# Designing an antibody against a DNA repair methyltransferase

The binder covers several loops, one helix and the C-terminal tail of methylated-DNA--protein-cysteine methyltransferase from an Ignavibacteria bacterium. It is an antibody Fv, with its heavy chain (HC) and light chain (LC) each numbered sequentially.

Target: MIVNSLTHFVRTIHTPIGVLRIACTEQHIVSLDWNVVSPDEGASHHPLLLQAEHQLLEYIDGTRWAFDLPLEPKGTEFQKKVWTELVNIPAGETRTYTDIAVKVGGREKTRAVGTAIGQNPILIFIPCHRVIGRDGKLTGYAGGLHHKRWLLQHEDPMFH

Starting design: VH: QVQLVQSGAEVKKPGASVKVSCKASGYTITRQFIHWVRQAPGQRLEWMGDINLNSGYIGYNQKFKGRVTITRDTSASTAYMELSSLRSEDTAVYYCARWTNLKSISWGQGTLVTVSS VL: DIVMTQSPLSLPVTPGEPASISCRSRQSINPEDYYFPGAWYLQKPGQSPQLLIYKTSERASGVPDRFSGSGSGTDFTLKISRVEAEDVGVYYCFQILGNIRTFGGGTKLEIK

All structures and outcomes here are computed, not measured. Each trial mutates the best design so far, called the reference, and is compared with it.

## Trial 1

Could HC Asn52Tyr + HC Trp99Thr + LC Asp33Thr cost the binder some grip?

Result: Yes, the predicted grip loosens greatly. In the reference, HC Asn52 hydrogen-bonds to target Glu93, HC Trp99 lies against target Met158, Phe159 and His160, and LC Asp33 meets target Lys137 and Leu138. The variant cannot be placed reliably, so its contacts are unknown.

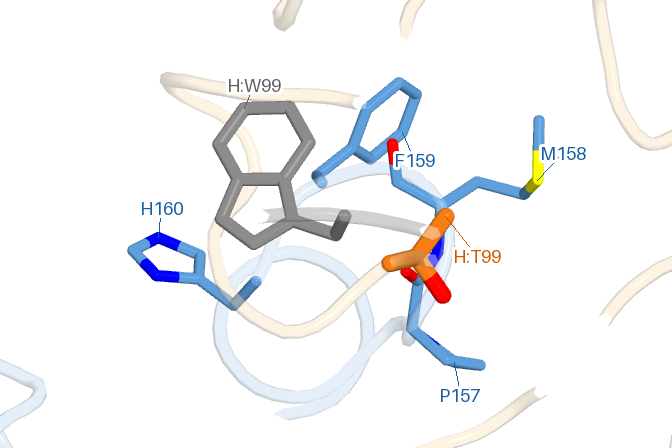
HC Trp99Thr overlaid on the reference pose near target Pro157 to His160, with the old side chain gray, the new orange and target residues blue. Only one of the repeated predictions is pictured each time, with dashes for its possible hydrogen bonds; only those that persist from model to model count as bonds in the text.

## Trial 2

True or false: LC Asp33Phe + LC Phe94Asp strengthens binding.

Result: False; predicted binding weakens. LC Phe94 touches target Met158, a greasy neighbour that probably suits a charged aspartate poorly, and LC Asp33Phe removes an acid beside target Lys137. The new pose is uncertain.

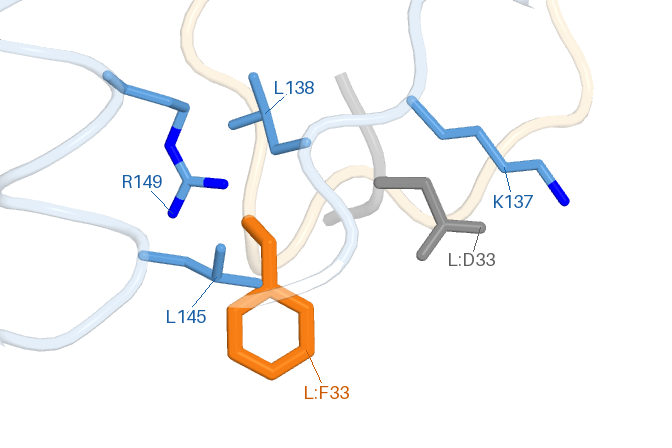
LC Asp33Phe overlaid on the reference pose near target Lys137 and Leu138.

## Trial 3

Might HC Phe33Leu + HC Ser55Ala + LC Phe94Gly make this a weaker binder?

Result: Yes, a weaker binder is predicted. HC Phe33 covers target Gly92, Glu93 and Pro157, while HC Ser55 hydrogen-bonds to that glutamate. No dependable pose emerges, but losing two rings and a hydroxyl plausibly costs packing and hydrogen bonding.

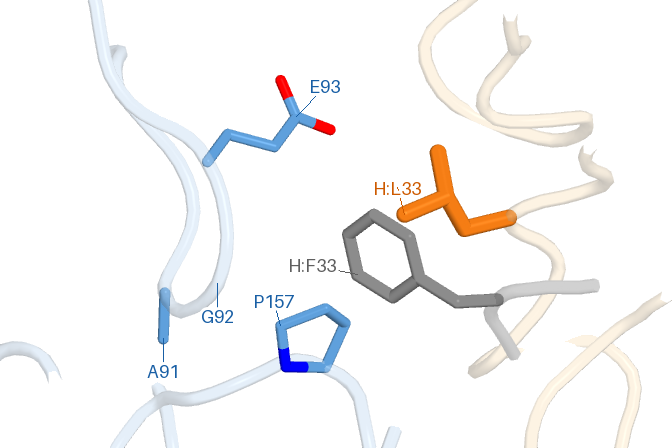
HC Phe33Leu beside target Gly92, Glu93 and Pro157.

## Trial 4

Could HC Thr30Ile + HC Trp99Leu + LC Gly98Arg + LC Arg101Ile loosen the grip?

Result: Yes, the modelled grip loosens sharply. Isoleucine cannot keep LC Arg101's salt bridge to target Asp156. The other mutations alter positions facing target Trp65, the tail and, marginally, target Gly136. Without a reliable pose, their effects remain unclear.

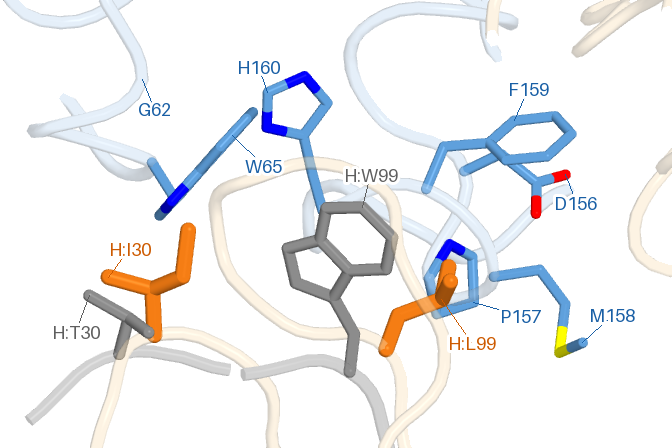
HC Trp99Leu + HC Thr30Ile overlaid on the reference pose near target Trp65 and Asp156 to His160.

## Trial 5

True or false: HC Phe33Leu + HC Ser55Thr + LC Gly38Asn + LC Arg101Tyr strengthens binding.

Result: False; computed binding gets much weaker. The charge paired with target Asp156 disappears again, and asparagine may crowd the spot where LC Gly38 grazes target Phe159. The variant's placement is unresolved.

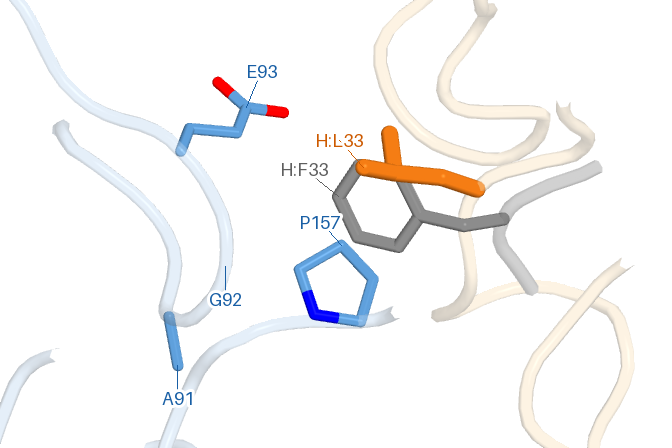
HC Phe33Leu overlaid on the reference pose near target Gly92, Glu93 and Pro157.

## Trial 6

Would you say HC Tyr57Leu + LC Tyr34Arg makes a weaker binder?

Result: Yes, far weaker by prediction. HC Tyr57 rests on target Glu93 and Arg95 and hydrogen-bonds to target Thr94's backbone, which a leucine side chain cannot do. LC Tyr34 lies against target Gly136 and Lys137, where arginine might be repelled, though no trustworthy pose confirms this.

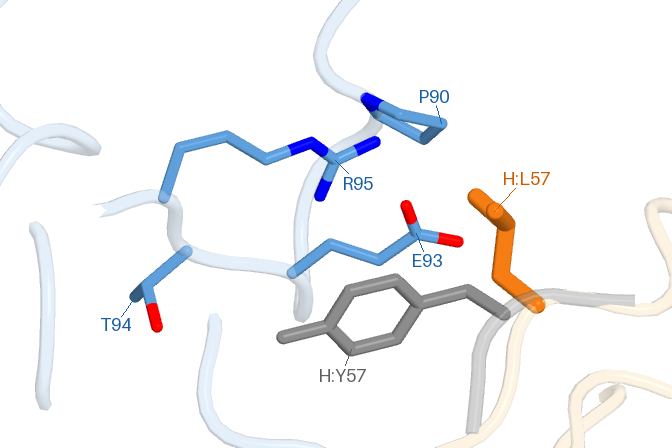
HC Tyr57Leu overlaid on the reference pose near target Glu93, Thr94 and Arg95.

## Trial 7

Could HC Phe33Val + HC Tyr57Pro + LC Tyr54Arg + LC Phe94Pro cost some grip?

Result: Yes, the predicted grip loosens. Four aromatic rings go: two from the target's Glu93 loop and two from target Met158 and Phe159. The prolines may also distort the binder's backbone; the new contacts are undetermined.

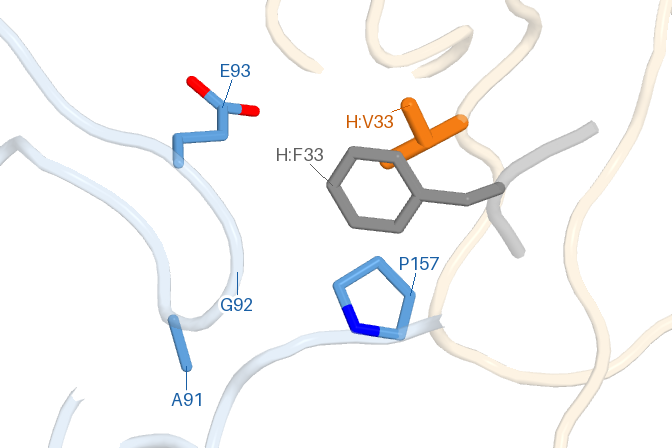
HC Phe33Val beside target Gly92, Glu93 and Pro157.

## Trial 8

True or false: HC Leu102Pro + LC Phe36Tyr strengthens binding.

Result: True, predicted binding improves greatly, and this becomes the reference. Neither old residue holds a steady contact, nor does HC Pro102, but LC Tyr36 now leans on target Arg149. That arginine also gains a salt bridge with LC Glu32 and a hydrogen bond with LC Tyr34's backbone, while HC Arg31 bonds to target Ala91's backbone. The more polar ring may suit the arginine's surroundings, although proline could contribute by stiffening its own loop.

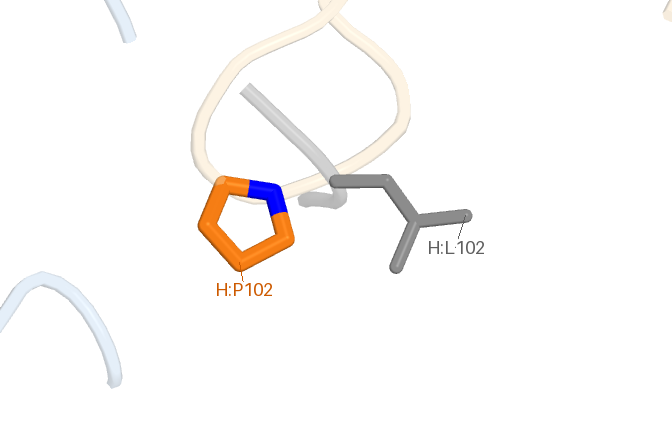
HC Leu102Pro, with the old binder overlaid on the new pose and no target residue near enough to draw.

## Trial 9

Might HC Ser55Ala + HC Trp99Phe + LC Tyr36Thr make this a weaker binder?

Result: Yes, much weaker in the model. HC Phe99 still covers the target's tail, but HC Ala55 loses the bond to target Glu93. LC Thr36 leaves target Arg149, as do LC Tyr34 and Tyr35. These losses are the likelier causes.

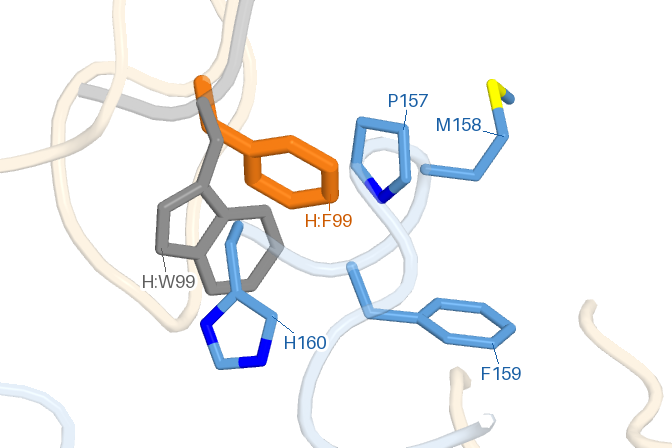
HC Trp99Phe beside target Pro157 to His160.

## Trial 10

Could HC Trp99Gln + LC Asn30Asp + LC Pro37Leu cost some grip?

Result: No, the predicted grip tightens, and all three mutations enter the reference. HC Gln99 touches target Pro157 and His160, giving up target Met158 and Phe159. LC Leu37 keeps target Gln153 and trades target Phe159 for Asp156, while LC Tyr41 picks up that phenylalanine. LC Tyr35 gains a backbone bond to target Gly136; LC Asp30 makes no lasting contact. Tryptophan thus appears dispensable in this setting.

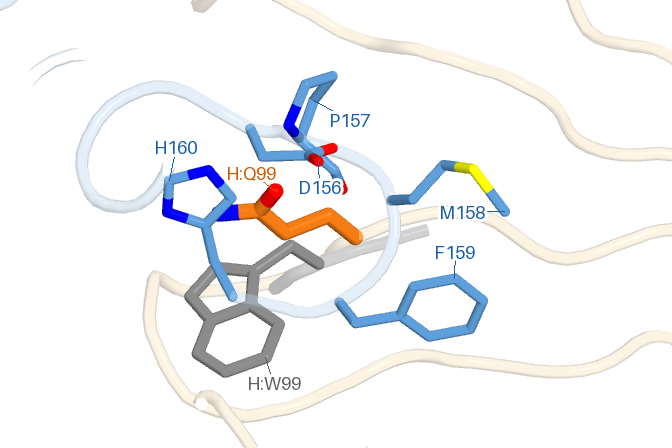
HC Trp99Gln beside target Asp156 to His160.

## Trial 11

True or false: HC Gln99Trp + HC Asn101Gly strengthens binding.

Result: False; predicted binding is essentially unchanged, and the reference stays. HC Gln99's contacts with target Pro157 and His160 vanish, and neither new residue engages the target consistently. The contacts do not explain why this costs so little.

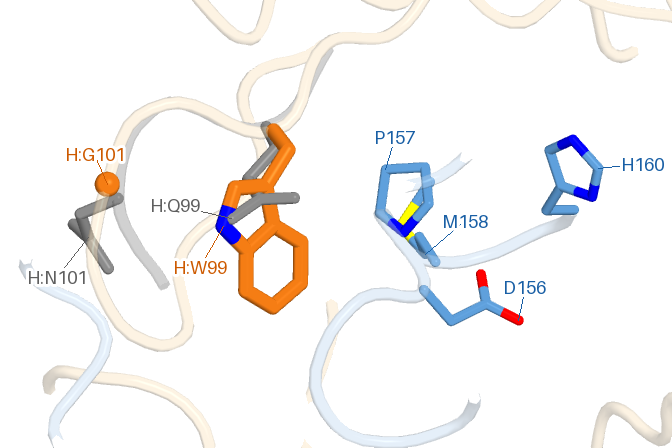
HC Gln99Trp + HC Asn101Gly near target Pro157, Met158 and His160.

## Trial 12

Would you say HC Ser55Lys + LC Phe94Ile makes a weaker binder?

Result: Yes, a far weaker binder is expected. HC Lys55 loses serine's bond to target Glu93, and LC Ile94 loses the ring's contact, in this reference, with target Phe159. HC Tyr57 also releases target Thr94 and Arg95. A complementary charge seemingly cannot replace a short, well-placed hydroxyl, though either mutation could be responsible.

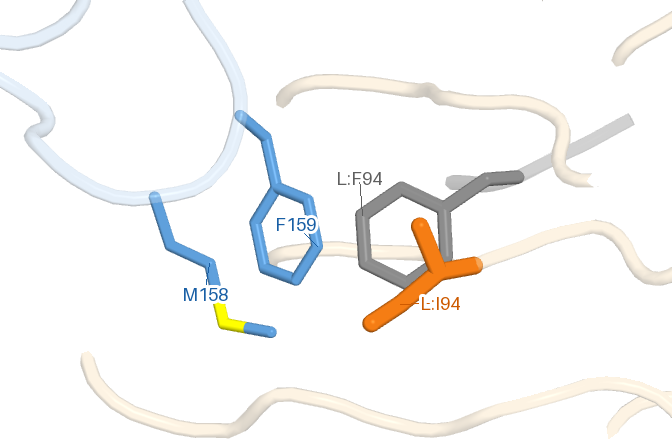
LC Phe94Ile beside target Met158 and Phe159.

## Trial 13

Could HC Arg31Val + HC Tyr57Glu + LC Tyr35Pro + LC Tyr54Phe loosen the grip?

Result: Yes, the computed grip loosens greatly. The mutations remove side chains that hydrogen-bond to the target: HC Arg31 and HC Tyr57 to its backbone, LC Tyr35 to its Asp156. HC Glu57 might also repel target Glu93, whereas LC Tyr54Phe retains a ring where the reference meets the tail. No firm pose is available.

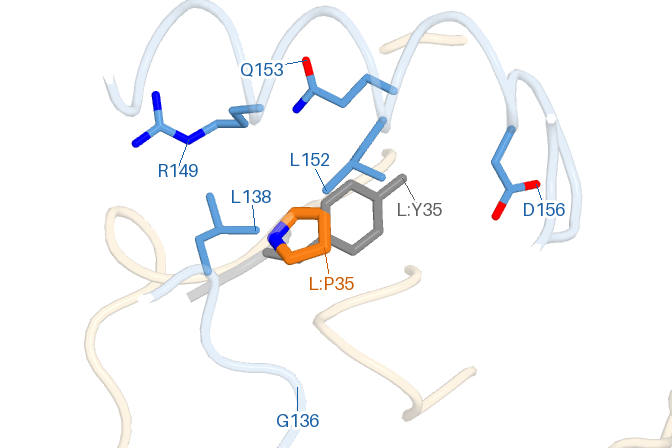
LC Tyr35Pro among target Gly136, Leu152, Gln153 and Asp156.

## Trial 14

True or false: HC His35Phe + HC Gln99Arg + LC Asp33Val + LC Phe94Asp strengthens binding.

Result: False; predicted binding gets much weaker. HC Phe35 adds contact with target Pro157, HC Arg99 hydrogen-bonds to the tail's backbone, and LC Val33 keeps the backbone bond to target Leu138. However, LC Asp94 loses target Phe159, and LC Glu32's salt bridge to target Arg149 breaks. These losses may outweigh the gains.

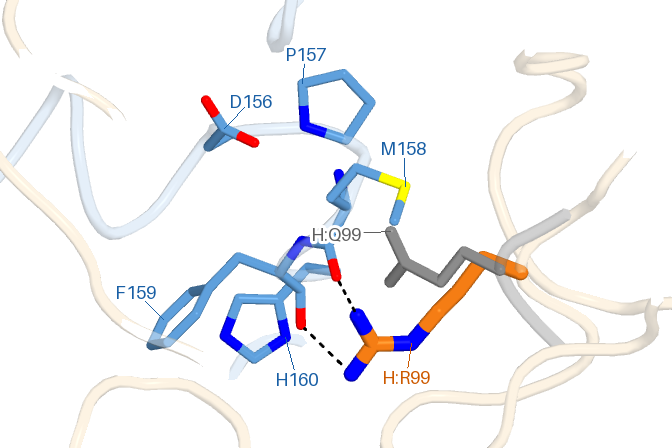
HC Gln99Arg beside target Asp156 to His160.

## Trial 15

Might HC Gln32Tyr + HC Gln99Arg + LC Asp33Glu + LC Ile96Val make this a weaker binder?

Result: Not weaker; predicted to be stronger, in fact, and it becomes the reference. LC Glu33 keeps the backbone bond to target Leu138 and adds a salt bridge to target Lys137, plausibly through its longer reach. HC Arg99 bonds to target Phe159's backbone, while HC Tyr32 and LC Val96 make no persistent contact. HC Arg99 alone therefore seems unlikely to explain Trial 14.

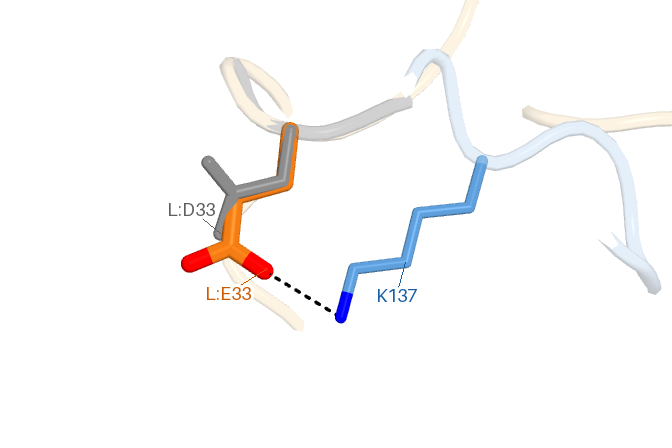
LC Asp33Glu beside target Lys137.

## What this target wants

The best design comes from Trial 15 and is predicted to bind far better than the start. It carries HC Gln32Tyr + Trp99Arg + Leu102Pro and LC Asn30Asp + Asp33Glu + Phe36Tyr + Pro37Leu + Ile96Val.

Final design: VH: QVQLVQSGAEVKKPGASVKVSCKASGYTITRYFIHWVRQAPGQRLEWMGDINLNSGYIGYNQKFKGRVTITRDTSASTAYMELSSLRSEDTAVYYCARRTNPKSISWGQGTLVTVSS VL: DIVMTQSPLSLPVTPGEPASISCRSRQSIDPEEYYYLGAWYLQKPGQSPQLLIYKTSERASGVPDRFSGSGSGTDFTLKISRVEAEDVGVYYCFQVLGNIRTFGGGTKLEIK

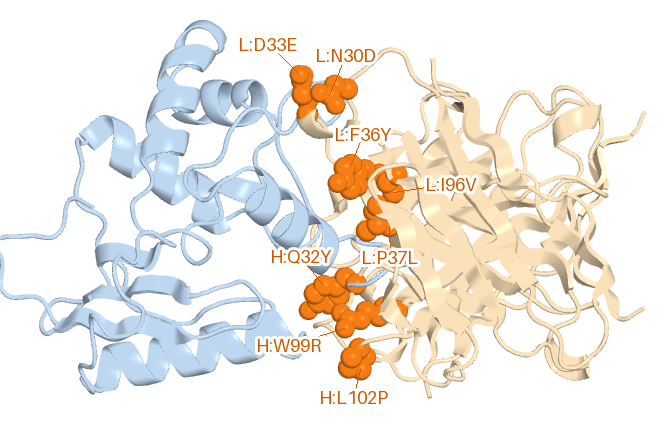
The final complex, target pale blue and binder pale orange, with side chains that differ from the start as orange spheres.

Because mutations always come in groups, individual preferences are inferences. At the target's Glu93 loop, the predictions favor rings at HC Phe33 and Tyr57, with small hydrogen-bond donors at HC Asn52 and Ser55. For target Lys137 and Arg149, they favor the acids LC Glu33 and Glu32, supported by LC Tyr34 and Tyr36.

Along the tail, they favor LC Arg101 and Tyr35 as polar partners for target Asp156, and the rings of LC Phe94 and Tyr54 against target Met158 and Phe159. HC position 99 accommodates tryptophan, glutamine or arginine, depending on its neighbours. The predictions argue against stripping the rings that carry the interface, putting an acid at LC position 94, or breaking the bonds to target Glu93, Arg149 and Asp156.